Side-chain preferences of a minibinder against a DUF192 protein

The target was a DUF192 domain-containing protein from Planctomycetota.

Target sequence: MKLPAAFALAAMLAFASLTAGCETQDPPPPGFERVRINGESFDLELAIDHPSREEGLKGRENIPADQGMLFVFPDVDKRSFWMHNCLAPIDIIYLDPTGRVTATHQMKVELKQDGEAEAAYQRRLTRYGSKFAAKYVIELKGGRLEDLDVQEGQEIKLDHERLKALAK

Starting binder sequence: NRDVDDDGEGAGGGTPRDSLLQAMYSALSERIFILRKRVEADPNDEEAKAAIAAKRKAQDFLMKA

Folding the sequences together gives this model.
């Protein structure tokens, strides 16, 4: 029974499988920060200045389950977010300066109605607060908080020095 | 989904108790941040590690108050 060629082919396939795992080591795209949350890896789009933080995930119909947005503020303060012009449900995580979760919310879509004045729309929007002063905010696809089982008081590891240098 | 400065009717001045809890929590966070830099400089600084753990327990208590 001659198996040298078949055996060699299987070994080469095993090597290819091992080298395929190297794709998980690629850096995130420019403008993204890779963050691990409860054993899962996310490439979070950075919102590091006032215009990008204001824009947020407005108008996004689809948010990939392994992506989202990381808001980085230059200051530490109580925060309040809303779903102004957001088209899909969003889960939110507030983090203090040490990366500790102060609050989470499952935010619901609240669209402006035909003929509604903009001021009236903004006034009725739900405010989702941080409970304590926060420096970071993570926004994820709606439903991810339940899948991840994120708890208040837990810590999410961040590169605080790098992120501080980026915030404007 | 932007940071909303809602100082009007939804303005959480909160109660004096809530303001105190916020200040205590924030002070603990600042101390933990400093203590973590000590541990980074000296991973054998067991006093700093114990202080961090104690302050995190205090924050847990405040979050439930």
């Amino acid at each position: 029974m001659k198996l040298p060629a078949a055996f060699a082919l299987a070994a080469m396939l095993a090597f290819a499988s091992l080298t395929a795992g190297c794709e998980t080591q690629d850096p995130p795209p420019p403008g993204f920060e890779r963050v691990r949350i409860n054993g899962e890896s996310f490439d979070l789009e950075l919102a590091i200045d006032h215009p990008s933080r204001e824009e947020g995930l407005k108008g996004r119909e689809n948010i990939p389950a392994d992506q989202g947005m990381l808001f980085v503020f230059p200051d530490v303060d109580k925060r309040s977010f809303w779903m102004h012009n957001c088209l899909a449900p969003i889960d939110i995580i507030y983090l203090d300066p040490t990366g500790r979760v102060t609050a989470t919310h499952q935010m619901k879509v609240e669209l402006k109605q035909d003929g509604e004045a903009e001021a009236a729309y903004q006034r009725r929007l739900t405010r989702y607060g941080s409970k304590f002063a926060a420096k970071y905010v993570i926004e994820l696809k709606g439903g991810r908080l339940e899948d991840l089982d994120v708890q208040e008081g837990q810590e999410i590891k961040l590169d605080h020095e790098r992120l501080k240098a980026l915030a404007k | 989904n932007r940071d909303v400065d809602d100082d009007g009717e939804g303005a959480g001045g909160g109660t004096p108790r809530d303001s105190l809890l916020q200040a205590m929590y924030s002070a603990l966070s600042e101390r933990i941040f400093i203590l973590r830099k000590r541990v980074e400089a000296d991973p054998n600084d067991e006093e700093a590690k114990a202080a961090i753990a104690a302050k995190r327990k205090a924050q847990d208590f405040l979050m439930k108050a």

All structures and effects on binding here were computed rather than measured, so they may be mistaken.

The first mutant combined binder substitutions N1→F and Y25→I, and it ranked far lower than the start, which remained the working design. N1, in the N-terminal loop, had hydrogen-bonded to target L57, W82 and E139. Y25, on helix 1, had hydrogen-bonded to target D96 and lain against T102 and F132. The mutant could not be placed reliably on the target, and neither change could be blamed alone.

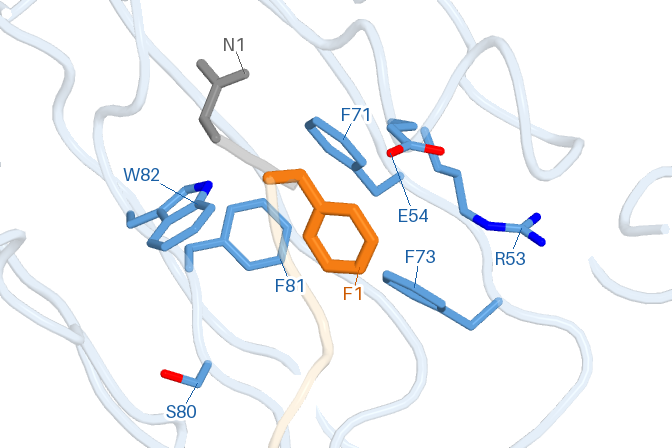
N1→F near target E54, F73, F81 and W82, with the old side chain gray, the new one orange and target residues blue. Dashes in these pictures mark polar contacts in a single prediction; some don't hold up in repeat predictions, and the text doesn't count them.

Q22→N, on helix 1, outperformed the start in silico and became the working design. The shorter amide still touched target K78 and F132 and kept its hydrogen bond to the A133 backbone, but lost the one to K131. These contacts did not explain the gain.

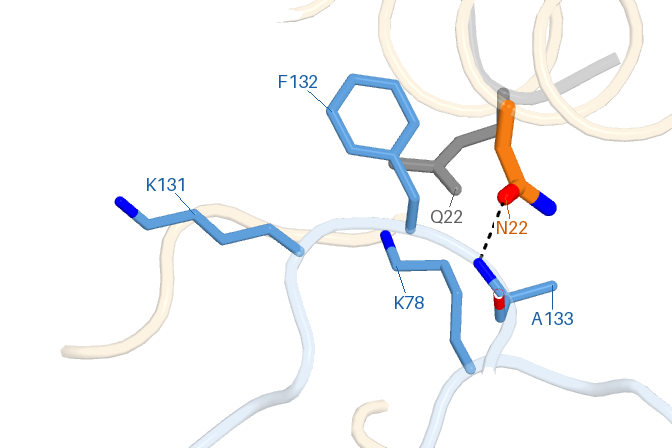
Q22→N beside target K78, K131, F132 and A133.

Y25→W came out ahead in the prediction and was carried forward. Tryptophan preserved the hydrogen bond to target D96 and the contacts with T102 and F132, while trading packing against D96 for R100. Binder M63 also gained a backbone hydrogen bond to target K131. The indole probably suited this site by offering a broader ring without giving up a hydrogen-bond donor.

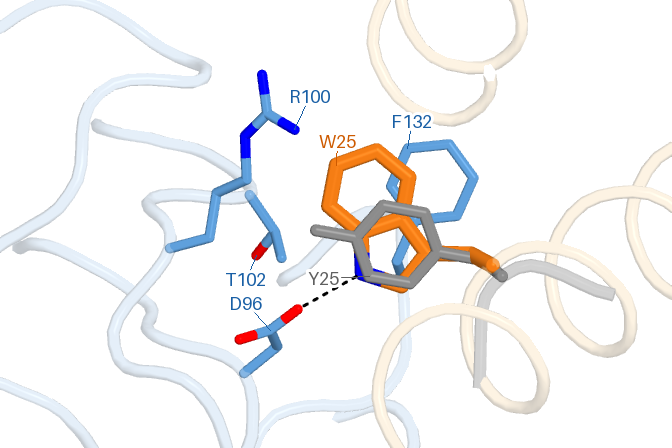
Y25→W among target D96, R100, T102 and F132.

The loop substitution D5→Y left the ranking essentially unchanged and was not kept. Tyrosine lay against target R79, where aspartate had formed a salt bridge, and binder V4 lost its packing with target S80. One way of engaging the arginine seemed about as useful as the other.

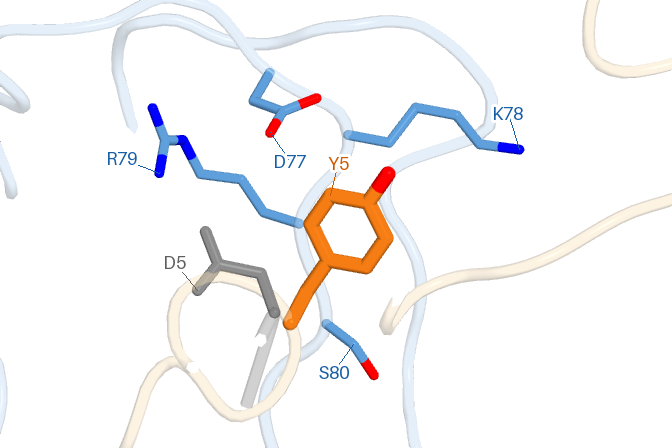
D5→Y near target K78, R79 and S80.

D3→I in the loop and F33→L on helix 1 were together favored by the calculation, and both entered the working design. I3 gave up a salt bridge to target R79, stayed against F73 and F81, and reached R53. Binder position 33 switched from target H160 to P97 and T98. The binder's tip also shifted: N1 left target G56 and L57 and hydrogen-bonded through its backbone to W82 and H84, while binder R2 paired backbones with target E54. A hydrocarbon plausibly suited two phenylalanines better than a carboxylate did, but neither substitution was tested alone.

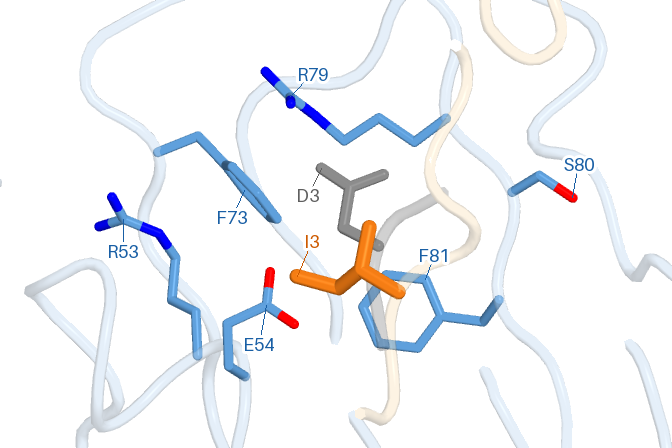
D3→I beside target R53, F73, R79 and F81.

With A11→L, the mutant ranked level with the working design and was set aside. This loop position exchanged contact with target K78 for S80, so the extra bulk apparently just relocated a contact.

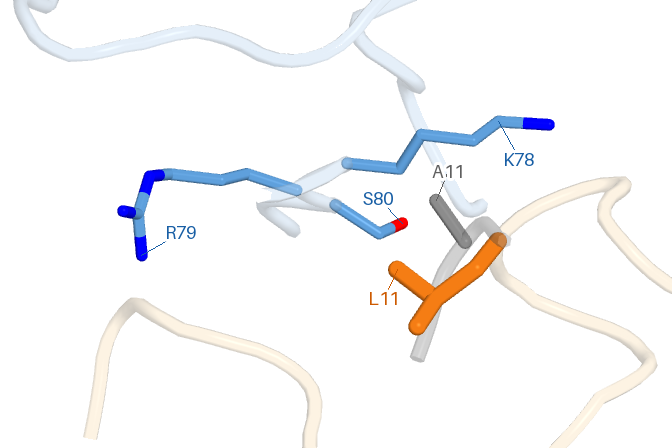
A11→L near target K78, R79 and S80.

S19→R, on helix 1, was neither favored nor disfavored, and serine stayed. Neither side chain engaged the target consistently, which probably explained why the added charge mattered little. Binder N1 lost its backbone hydrogen bond to target H84 without evident cost.

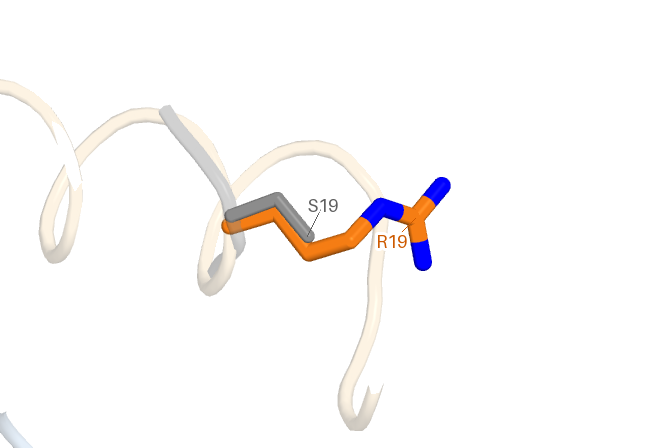
S19→R, with no target residue near enough to show.

N1→R scored about the same as the working design and was not adopted. Arginine kept the packing against target E54 and the backbone hydrogen bond to W82, but lost asparagine's side-chain bonds to both, along with the backbone bond to H84. Those polar contacts appeared dispensable.

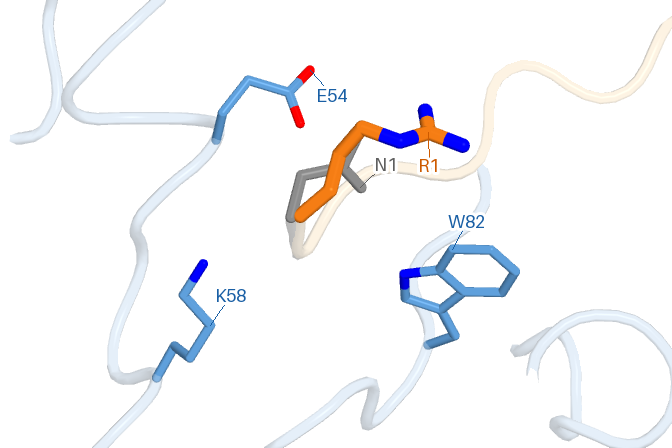
N1→R beside target E54, K58 and W82.

R2→I made no appreciable difference to the ranking, so arginine was retained. R2 had formed a salt bridge with target E139, touched G56, K58 and C86, and paired backbones with E54 and W82. Isoleucine instead paired backbones with target R53 and settled against R53, F73 and F81, while binder I3 gained contact with target W82. The loop seemed able to offset lost polar contacts by rearranging.

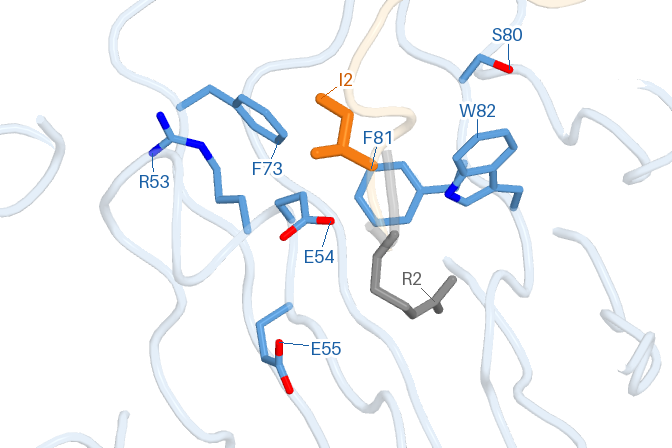
R2→I among target R53, E54, F73, F81 and W82.

The helix 2 pair R56→W and Q59→Y was far inferior by the score and was dropped. W56 lay against target T98, R100 and E155, but could not reproduce arginine's salt bridge to E155. Y59 replaced glutamine's hydrogen bond to target R100 with bonds to D96 and T98, and binder S29 lost its own bond to D96. Two bulky rings may have disrupted this polar network, although their separate effects were unknown.

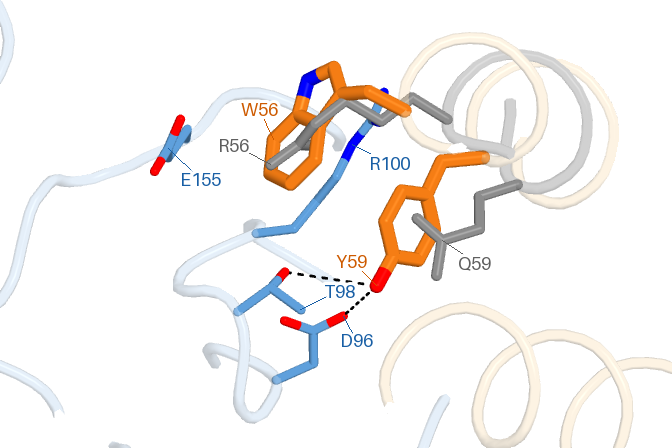
R56→W and Q59→Y near target D96, T98, R100 and E155.

R36→Q, on helix 1, underperformed in silico and was discarded. Arginine had rested on target T98, hydrogen-bonded to its backbone and formed a salt bridge with E155, whereas glutamine only grazed both residues. Some backbone hydrogen bonds at the binder's N-terminus disappeared too. The likeliest reading was that this position needed arginine's reach and positive charge.

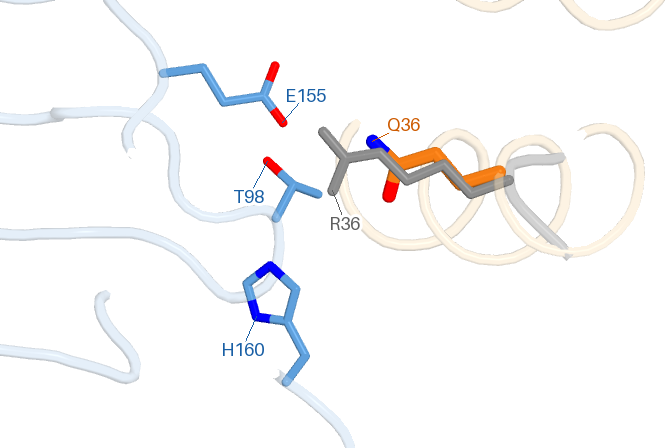
R36→Q near target T98, E155 and H160.

Lengthening a loop side chain with D6→E produced a near tie, and the working design stood. Neither acid held a lasting contact with the target, so the extra methylene presumably had little to act on.

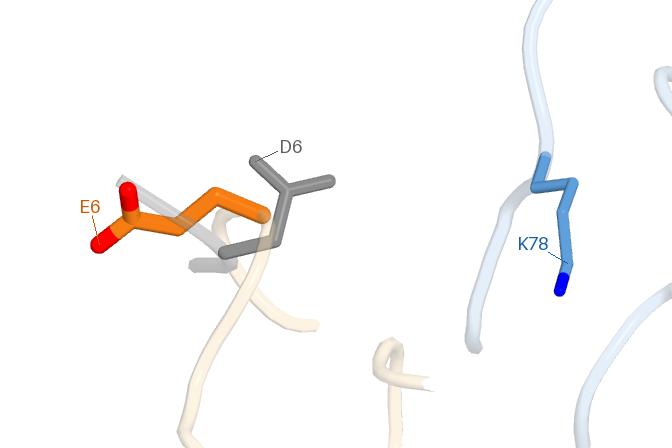
D6→E with target K78 nearby.

A mutant carrying R2→L and W25→L ranked lower and was not kept. L2 made the same contacts with target R53, F73 and F81 as the tolerated I2 had. L25 touched only target F132, losing the D96 hydrogen bond and the packing against R100 and T102. That comparison pointed to the missing indole as the probable cause, without proving it.

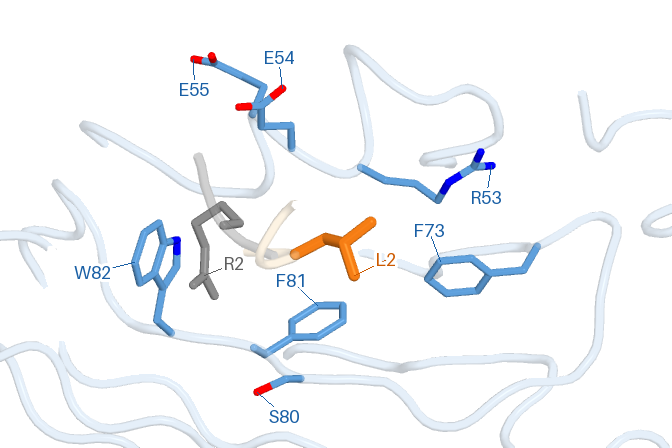
R2→L among target R53, F73, F81 and W82.

I3→V together with L62→V came out roughly even, and neither was carried forward. V3 moved from target R53, F73 and F81 to W82. On helix 2, V62 sat against target F132, which leucine had only brushed. The two effects could have been small or could have cancelled.

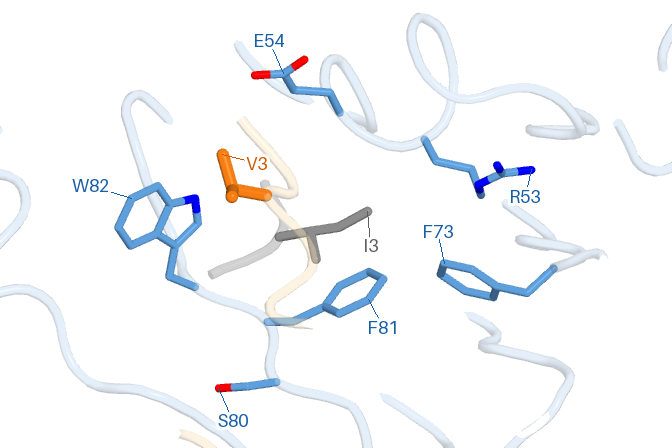
I3→V near target R53, F73, F81 and W82.

The calculation was indifferent to I3→F, so isoleucine stayed. Phenylalanine covered target R53, F73 and F81 as before and added E54, but binder V4 lost contact with target F81. The patch apparently accepted a ring without rewarding it.

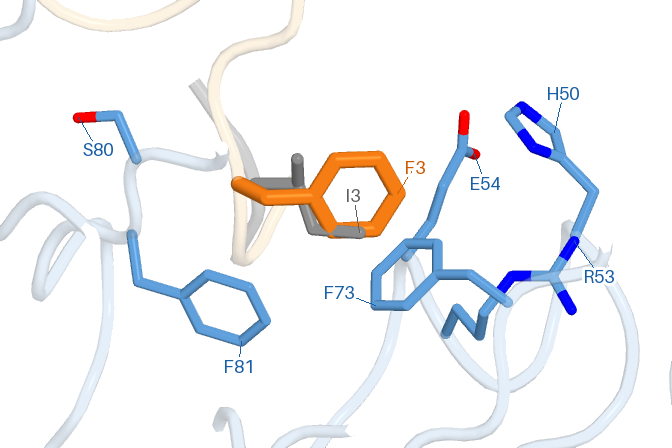
I3→F beside target R53, E54, F73 and F81.

N1→S performed on a par with the working design and was left out. Serine paired backbones with target W82 and made a backbone hydrogen bond to E139. Binder R2 lost its backbone pairing with target E54 and W82, while binder I3 gained one with target S80, again suggesting that the loop had several comparable arrangements.

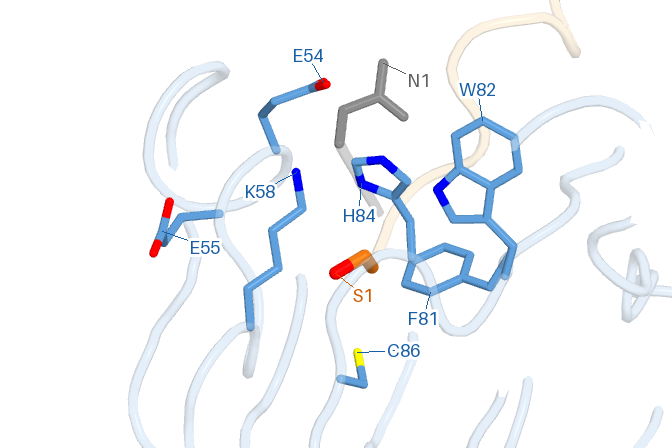
N1→S near target E54, W82 and H84, with the old binder overlaid on the new pose.

Combining I3→T with R56→H hardly moved the ranking, and the working design was unchanged. T3 held on to target F73 and F81 but not R53. H56 kept the packing and backbone hydrogen bond with target R100 while losing the E155 salt bridge. Loss of that bridge was therefore unlikely to explain, by itself, the large drop with R56→W and Q59→Y.

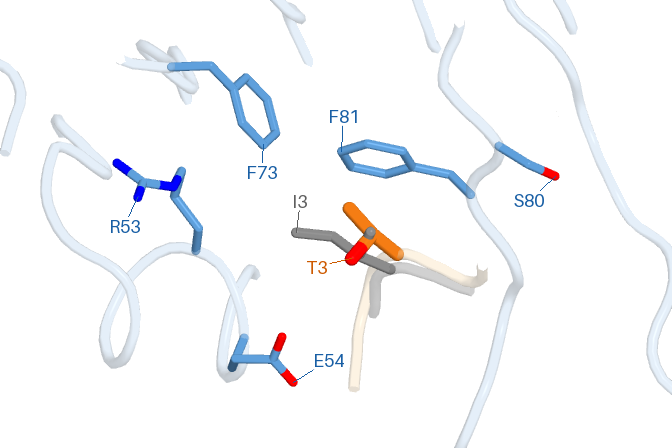
I3→T near target R53, F73 and F81.

R56→K was neither superior nor inferior by the score, and arginine remained. Lysine preserved the salt bridge to target E155 and the backbone hydrogen bond to R100, as might be expected of another long cation. Packing against target R100 was lost at binder positions 25 and 56 but gained at Q59.

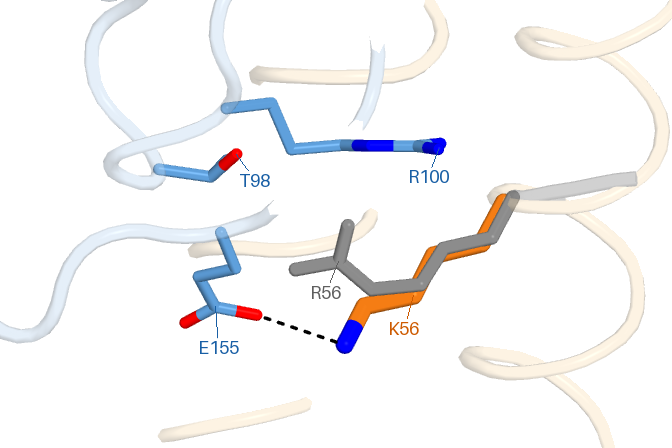
R56→K beside target T98, R100 and E155.

The best design overall carried D3→I, Q22→N, Y25→W and F33→L. It ranked far higher than the start, and its interface was predicted with confidence.

Final binder sequence: NRIVDDDGEGAGGGTPRDSLLNAMWSALSERILILRKRVEADPNDEEAKAAIAAKRKAQDFLMKA

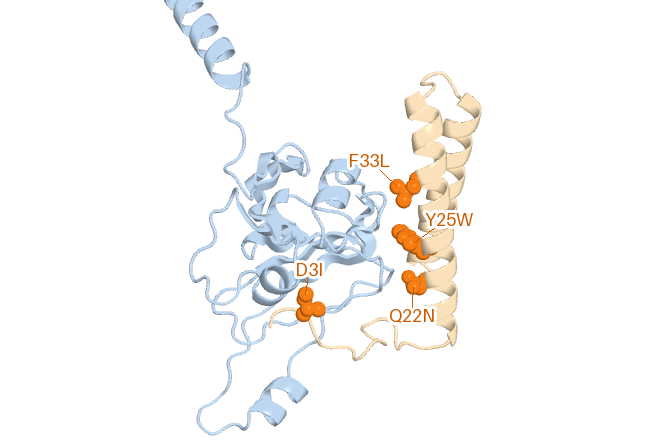
The final complex, with the target pale blue, the binder pale orange and side chains changed from the start as orange spheres.

Taken together, the predictions favored a binder anchored by helix 1. Position 25 did best with a large aromatic hydrogen-bond donor, tryptophan over tyrosine, facing target D96, R100, T102 and F132. Position 36 favored arginine reaching target T98 and E155, and position 22 favored asparagine over glutamine. Isoleucine at 3, against target F73 and F81, and leucine at 33, against target P97 and T98, were favored as a pair, though position 3 also tolerated other uncharged residues.

On helix 2, the best design kept polar R56, Q59 and D60 around target R100, with lysine an acceptable alternative at 56, and laid M63 against target T102. Single substitutions at binder positions 1, 2, 5, 6, 11 and 19 offered no predicted advantage. The calculations argued against a shorter, neutral side chain at 36, against bulky aromatics at 56 and 59 together and, on the evidence of double mutants only, against an aliphatic residue at 25.